The target was the aminoacyl-tRNA synthetase class I anticodon-binding domain-containing protein from Gongylonema pulchrum.

Target sequence: MDQLVLDAYGHKAIQSADVDNELVPEVMRRLQRFLPEGAAELLADPSYVKKVLDLFDRTDRKLSYLEQLTECDFKYYFLRPSSPAKLLAHFEADVVSNVLRSVIDCTEWSLDSLRNLAAGHGMKYAAVLQIIRLALIDSRNGPPVMELFQFFGKDECLKRFSELLVKLEQCEVSAAA

Starting minibinder sequence: MSLFDGKSKEEVFRAFAKAYIKNGGDLKYYVKDLYIDDNDEPPTEKELEKVYEELKKIIKELR

Backbone model:
Amino acid sequence: MDQLVLDAYGHKAIQSADVDNELVPEVMRRLQRFLPEGAAELLADPSYVKKVLDLFDRTDRKLSYLEQLTECDFKYYFLRPSSPAKLLAHFEADVVSNVLRSVIDCTEWSLDSLRNLAAGHGMKYAAVLQIIRLALIDSRNGPPVMELFQFFGKDECLKRFSELLVKLEQCEVSAAA
Amino acid sequence: MSLFDGKSKEEVFRAFAKAYIKNGGDLKYYVKDLYIDDNDEPPTEKELEKVYEELKKIIKELR
């Protein structure tokens, strides 16, 4: 491969590169320098990195440069939410914990099951969806919950929910008066 | 409480259209999400089609 082409990882280089042998290793190498240590696990998984790259190939939006994946709208693919602060700005900690535990215990993650979950908690359906989105990507806005479930898969979602539950329990213990 | 309290209907639809353009996926899930945020209920098939066509128009305008 021409060294001049490899040195220019802009739009043209990304579109022409070998995804498995070129783009995936380059994302793993470059993004570790720009993302916090918490992103290291997912950046170290080549099949996951490829899954993220394939997502951008499905849309009209193509990557113009690899570091685009470190921007706040995209970094959540690699960086699991580390703080419940945005959740706690809108919801009580025990409410969030109870919802997330119920989601973890659901046998099927469908819009119908989430609507029933919300009714069982005496909560608005939209509020449950906001809690899940915040737990997965640390934002009230973003892709629909069903798209996030489909992209991340159950195991990754469960990891994000479980890690957040641990942090919520730590906040409840620290704030107990 | 809506994600978009204090925003016009057009601002909300544009925000959802921009999210779809950015992230891709199934536009019908974006429509359902938008409808649930506004109405706290899932849309009927007729309501889904109405919102779907409106959102498609805005997506085309943004391109």

All structures and changes in binding were computational predictions, not laboratory measurements.

## Design 1: F13->Y

The substitution F13->Y, in the binder's first helix, sharply decreased predicted affinity. F13 had no consistent contact with the target, and the variant could not be placed reliably, so contacts did not explain the result. The added hydroxyl may have disturbed the binder's own packing. The starting sequence remained the working design.

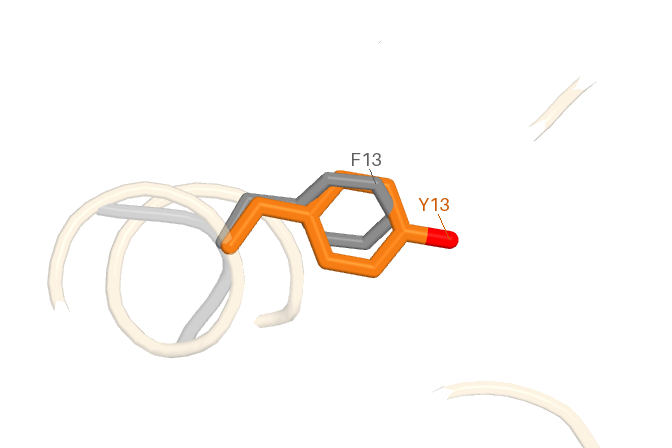
F13->Y overlaid on the earlier pose, with the old side chain gray and the new one orange; target residues, blue in close-ups, were too distant to draw here. In every panel, a dashed line is a polar contact in that particular model; the discussion ignores those that don't recur across predictions.

## Design 2: I36->L

In the binder's second helix, I36->L caused a large decrease in predicted affinity and was discarded. I36 had rested against target Y125, A126 and L129, whereas the variant had no dependable binding mode. Leucine is similarly hydrophobic but branches farther from the backbone, suggesting that this patch was sensitive to shape.

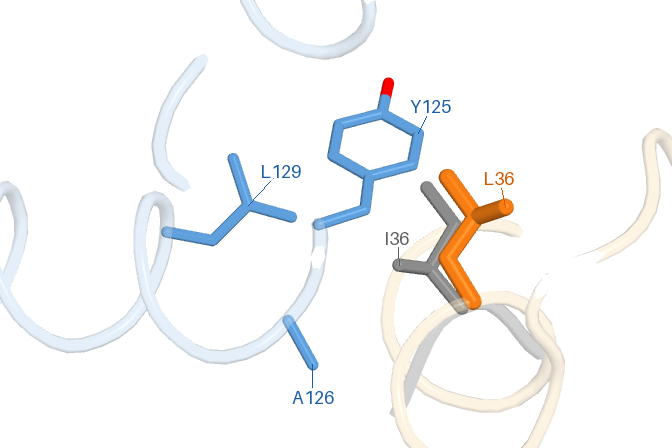
I36->L overlaid on the earlier pose, beside target Y125, A126 and L129.

## Design 3: P42->L

With P42->L, in the loop after the second helix, predicted affinity increased. Proline had touched target R115 and Y125; leucine kept both and also reached L111 and D112. The broader packing probably outweighed the loss of a hydrogen bond between the binder's M1 backbone and target Q130. This variant became the working design.

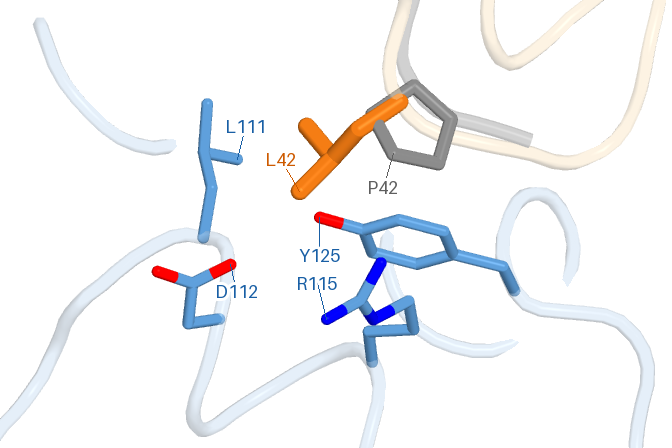
P42->L with target L111, D112, R115 and Y125.

## Design 4: N23->S and E41->W

Combining N23->S in the first helix with the loop substitution E41->W decreased predicted affinity steeply, and neither was kept. Binder N23 had hydrogen-bonded to target Y77 and lain against P143, while binder E41 had formed a salt bridge with target R115. The new complex was too uncertain to interpret. Serine's shorter reach, the lost charge or tryptophan's bulk could each have contributed.

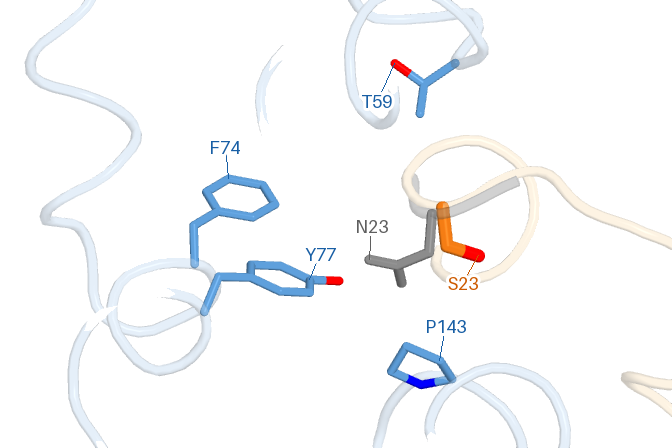
N23->S overlaid on the earlier pose, near target T59, F74, Y77 and P143.

## Design 5: D33->G and L42->V

D33->G in the second helix, together with L42->V in the following loop, greatly decreased predicted affinity, leaving the working design unchanged. No reliable arrangement was found. Glycine could not reproduce D33's salt bridge to target R133 or its packing against P144, and valine might have covered less of the patch around target L111 and Y125. The two effects could not be separated.

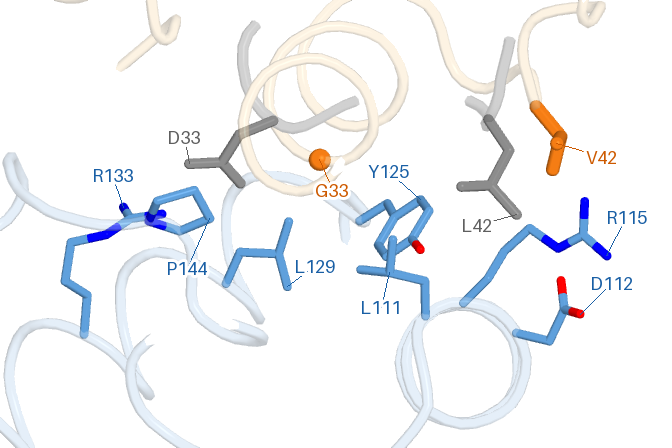
D33->G and L42->V overlaid on the earlier pose, with target residues including L111, Y125, R133 and P144.

## Design 6: N23->D

Made alone, N23->D produced a large decrease in predicted affinity and was dropped. Asparagine had contacted target Y77 and P143, but the variant's contacts could not be established. Aspartate is nearly the same size, so the likely difficulty was its negative charge or the loss of the amide's hydrogen-bond donor.

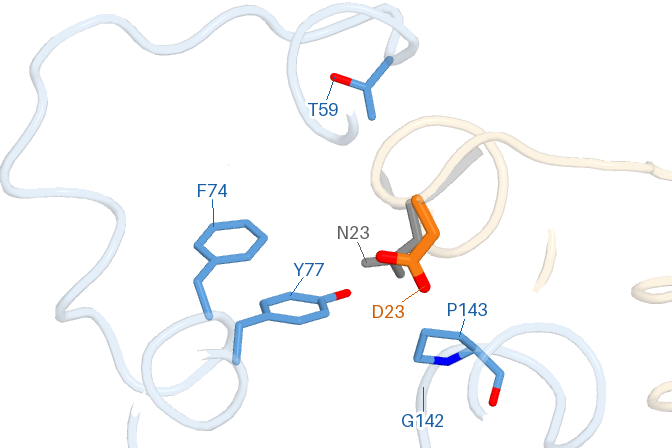
N23->D overlaid on the earlier pose, among target T59, F74, Y77, G142 and P143.

## Design 7: G24->H

After G24->H, in the loop following the first helix, predicted affinity decreased sharply, and glycine was retained. G24 had only grazed target T59 and E147, and the variant lacked a well-defined position on the target. Histidine may have crowded the interface or strained a turn that relied on glycine's flexibility.

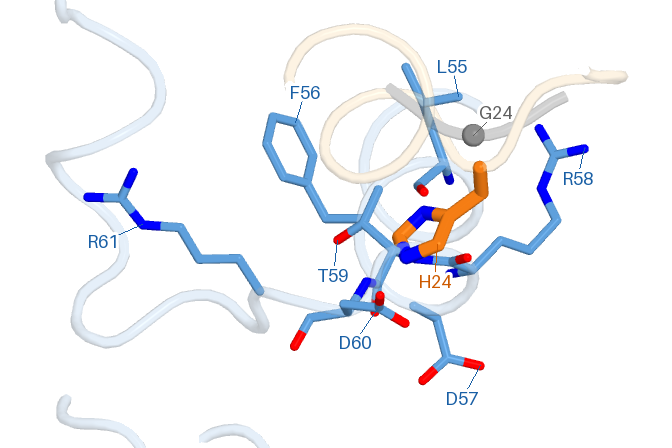
G24->H overlaid on the earlier pose, alongside target residues L55 through R61.

## Design 8: L3->K

L3->K, in the binder's N-terminal loop, left predicted affinity essentially unchanged and was not adopted. Like leucine, lysine lay against target R140. It added a hydrogen bond to that residue's backbone but also brought a positive charge close to target R133, and the two effects may have cancelled.

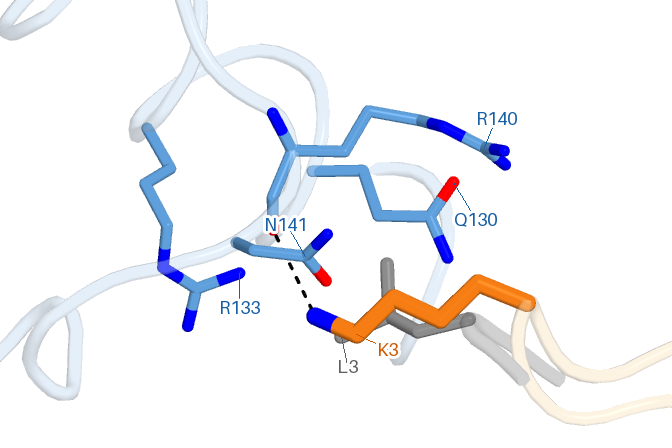
L3->K with target Q130, R133, R140 and N141.

## Design 9: I36->W

The second-helix substitution I36->W strongly decreased predicted affinity, so isoleucine stayed. No trustworthy interface emerged to compare with its packing against target Y125, A126 and L129. As with leucine, hydrophobicity alone appeared insufficient, and the large indole ring probably fitted this surface poorly.

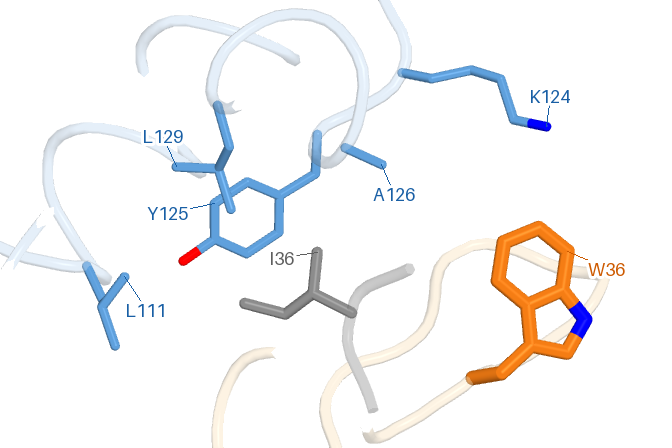
I36->W overlaid on the earlier pose, beside target L111, K124, Y125, A126 and L129.

## Design 10: N23->D and Y30->R

When N23->D was paired with Y30->R in the second helix, predicted affinity decreased greatly, and both were discarded. Binder Y30 had packed against target P143 and P144, as aromatic rings often do with prolines, and binder N23 had shared P143. The variant could not be positioned with confidence. Because N23->D alone had already caused a large decrease, the effect of arginine remained unknown.

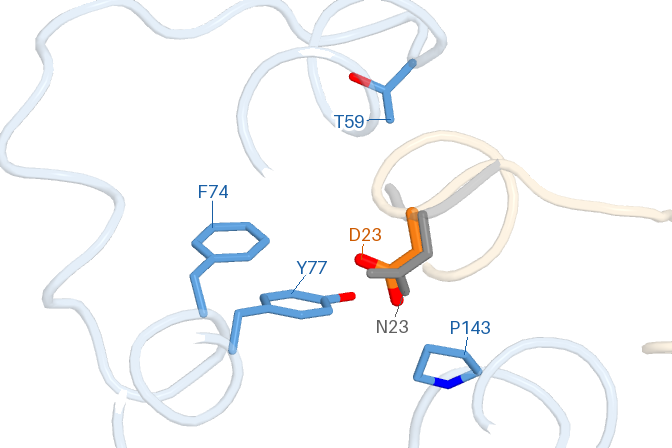
N23->D overlaid on the earlier pose, with target T59, F74, Y77 and P143.

## Design 11: K32->R

K32->R, in the second helix, decreased predicted affinity and was not carried forward. Both side chains lay against target L111, although binder Y29 lost its contact with that residue. The broad guanidinium group may have suited this nonpolar neighbor less well, but the contacts offered no firm explanation.

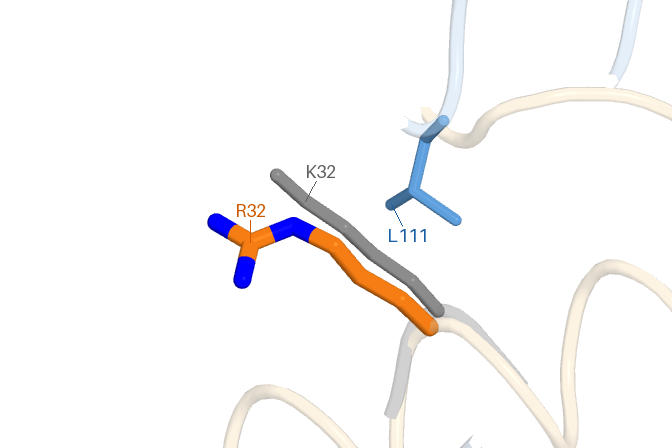
K32->R next to target L111.

## Design 12: K32->M and D33->K

The adjacent substitutions K32->M and D33->K led to a steep decrease in predicted affinity, and the working design stood. The resulting interface was unresolved. Methionine could in principle have preserved packing on target L111, whereas lysine at binder position 33 replaced the salt-bridge partner of target R133 with a like charge. That reversal was the more plausible cause, though it was not tested alone.

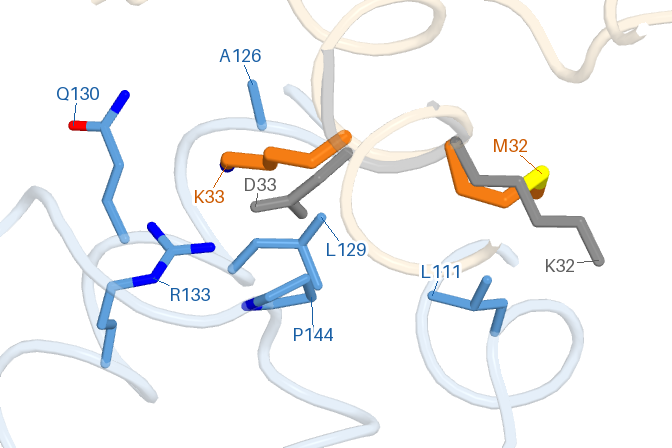
K32->M and D33->K overlaid on the earlier pose, with target residues including L111, L129, R133 and P144.

## Design 13: D33->E

Lengthening the acidic side chain through D33->E increased predicted affinity. Glutamate preserved the salt bridge to target R133 and the contact with P144, while adding packing against L129 and a hydrogen bond to the V145 backbone. Its extra methylene apparently supplied useful reach without sacrificing charge. Elsewhere, binder R63 lost its packing against target D60. The substitution joined P42->L in the working design.

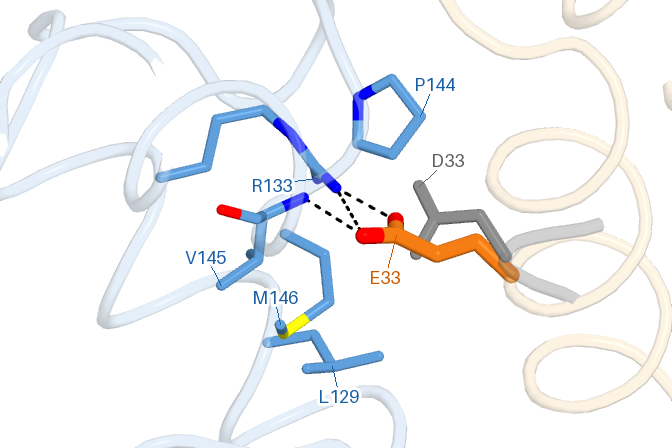
D33->E with target L129, R133, P144, V145 and M146.

## Design 14: D40->Y

D40->Y, in the loop after the second helix, sharply decreased predicted affinity and was set aside. D40 had nestled against target K124 and Y125 and hydrogen-bonded to the Y125 backbone; the variant yielded no dependable complex. A short carboxylate readily accepts hydrogen bonds from backbone amides, a geometry that tyrosine probably could not match.

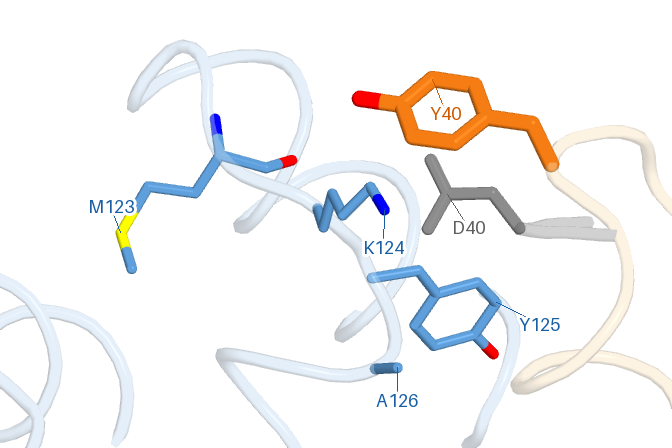
D40->Y overlaid on the earlier pose, near target M123, K124, Y125 and A126.

## Design 15: L42->W

In the same loop, L42->W brought a large decrease in predicted affinity, and leucine was kept. L42 had contacted target L111, D112 and Y125 in the working design, but the variant's placement was uncertain. The site that had favored leucine over proline may have lacked room for tryptophan.

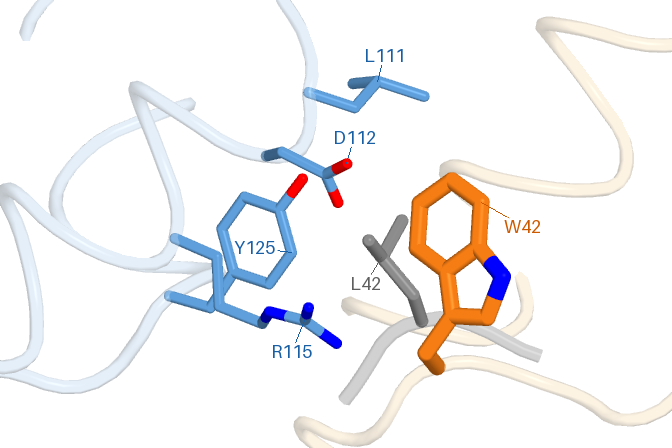
L42->W with target L111, D112, R115 and Y125.

## Design 16: K32->I and D38->I

Together, the second-helix substitutions K32->I and D38->I increased predicted affinity, and both entered the working design. I32 lay against target L111, as lysine had, while neither residue at binder position 38 made consistent target contact. Binder L42 regained contact with target R115, whereas binder Y29 and D40 lost packing against target L111 and Y125, respectively. A nonpolar partner for L111 may have helped, as might removing aspartate from a helix, but neither substitution could be credited individually.

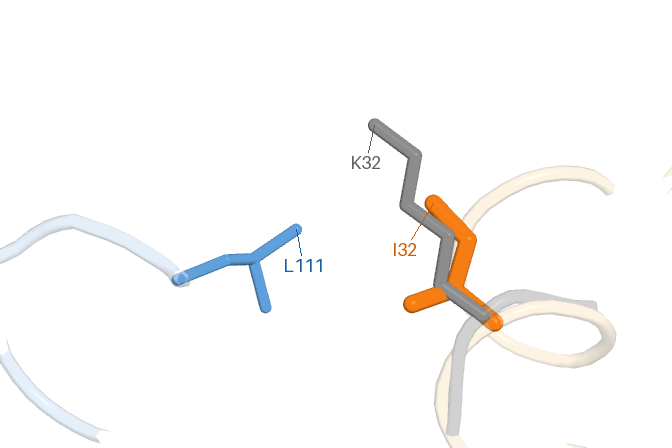
K32->I next to target L111.

## Design 17: K22->E

Reversing a first-helix charge with K22->E made no appreciable difference to predicted affinity, so lysine was retained. K22 had formed a salt bridge with target D73 and a backbone hydrogen bond to R61, whereas glutamate only brushed target T59 and R61. Binder I21 gained packing and a backbone-to-backbone hydrogen bond with target D60, which may have compensated.

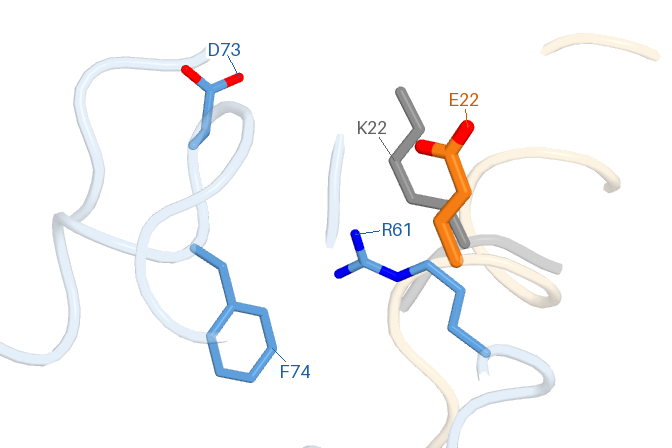
K22->E with target R61, D73 and F74.

## Final design and target preferences

The best design overall was design 16, which carried K32->I, D33->E, D38->I and P42->L. Its predicted affinity was far higher than that of the starting sequence, and its interface was modelled with confidence.

Final sequence: MSLFDGKSKEEVFRAFAKAYIKNGGDLKYYVIELYIDINDELPTEKELEKVYEELKKIIKELR

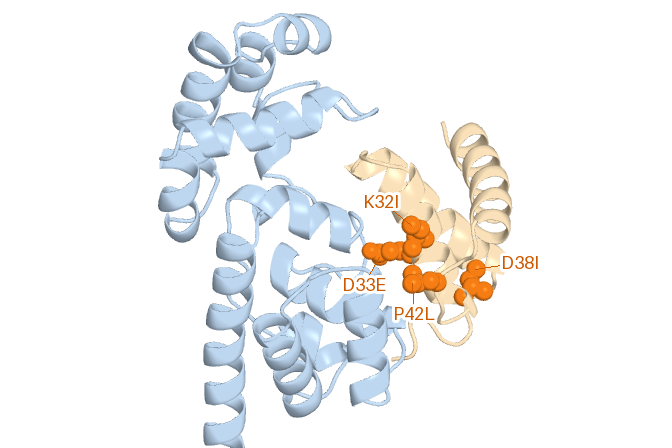
The whole final complex, with the target pale blue, the binder pale orange and side chains differing from the start shown as orange spheres.

The predictions favored an interface built around the binder's second helix and the following loop. Position 33 did best with glutamate, long enough to engage both target R133 and the V145 backbone. Isoleucine at 36 suited target Y125, A126 and L129, and leucine at 42 spanned target L111, R115 and Y125. Aspartate was preferred to tyrosine at 40, against the target's Y125 backbone. Isoleucines at 32 and 38 were supported only as a pair. At the end of the first helix, the predictions favored neutral asparagine at 23, beside target G142 and P143, followed by glycine at 24.

Binder Y29 and Y30 together covered target P143, P144, M146 and E147, and binder E41 paired with target R115, although none of these positions was tested alone. Binder positions 3 and 22 each tolerated a change in charge.

The predictions argued against bulky rings at binder positions 24, 36, 40 and 42, and against the seemingly conservative F13->Y, N23->D, K32->R and I36->L. Removing or reversing the charge at 33 also appeared unfavorable, though it was tried only alongside other substitutions. Overall, the modelled target preferred closely fitting aliphatic side chains on its helices and acidic groups within reach of its arginines and backbone amides.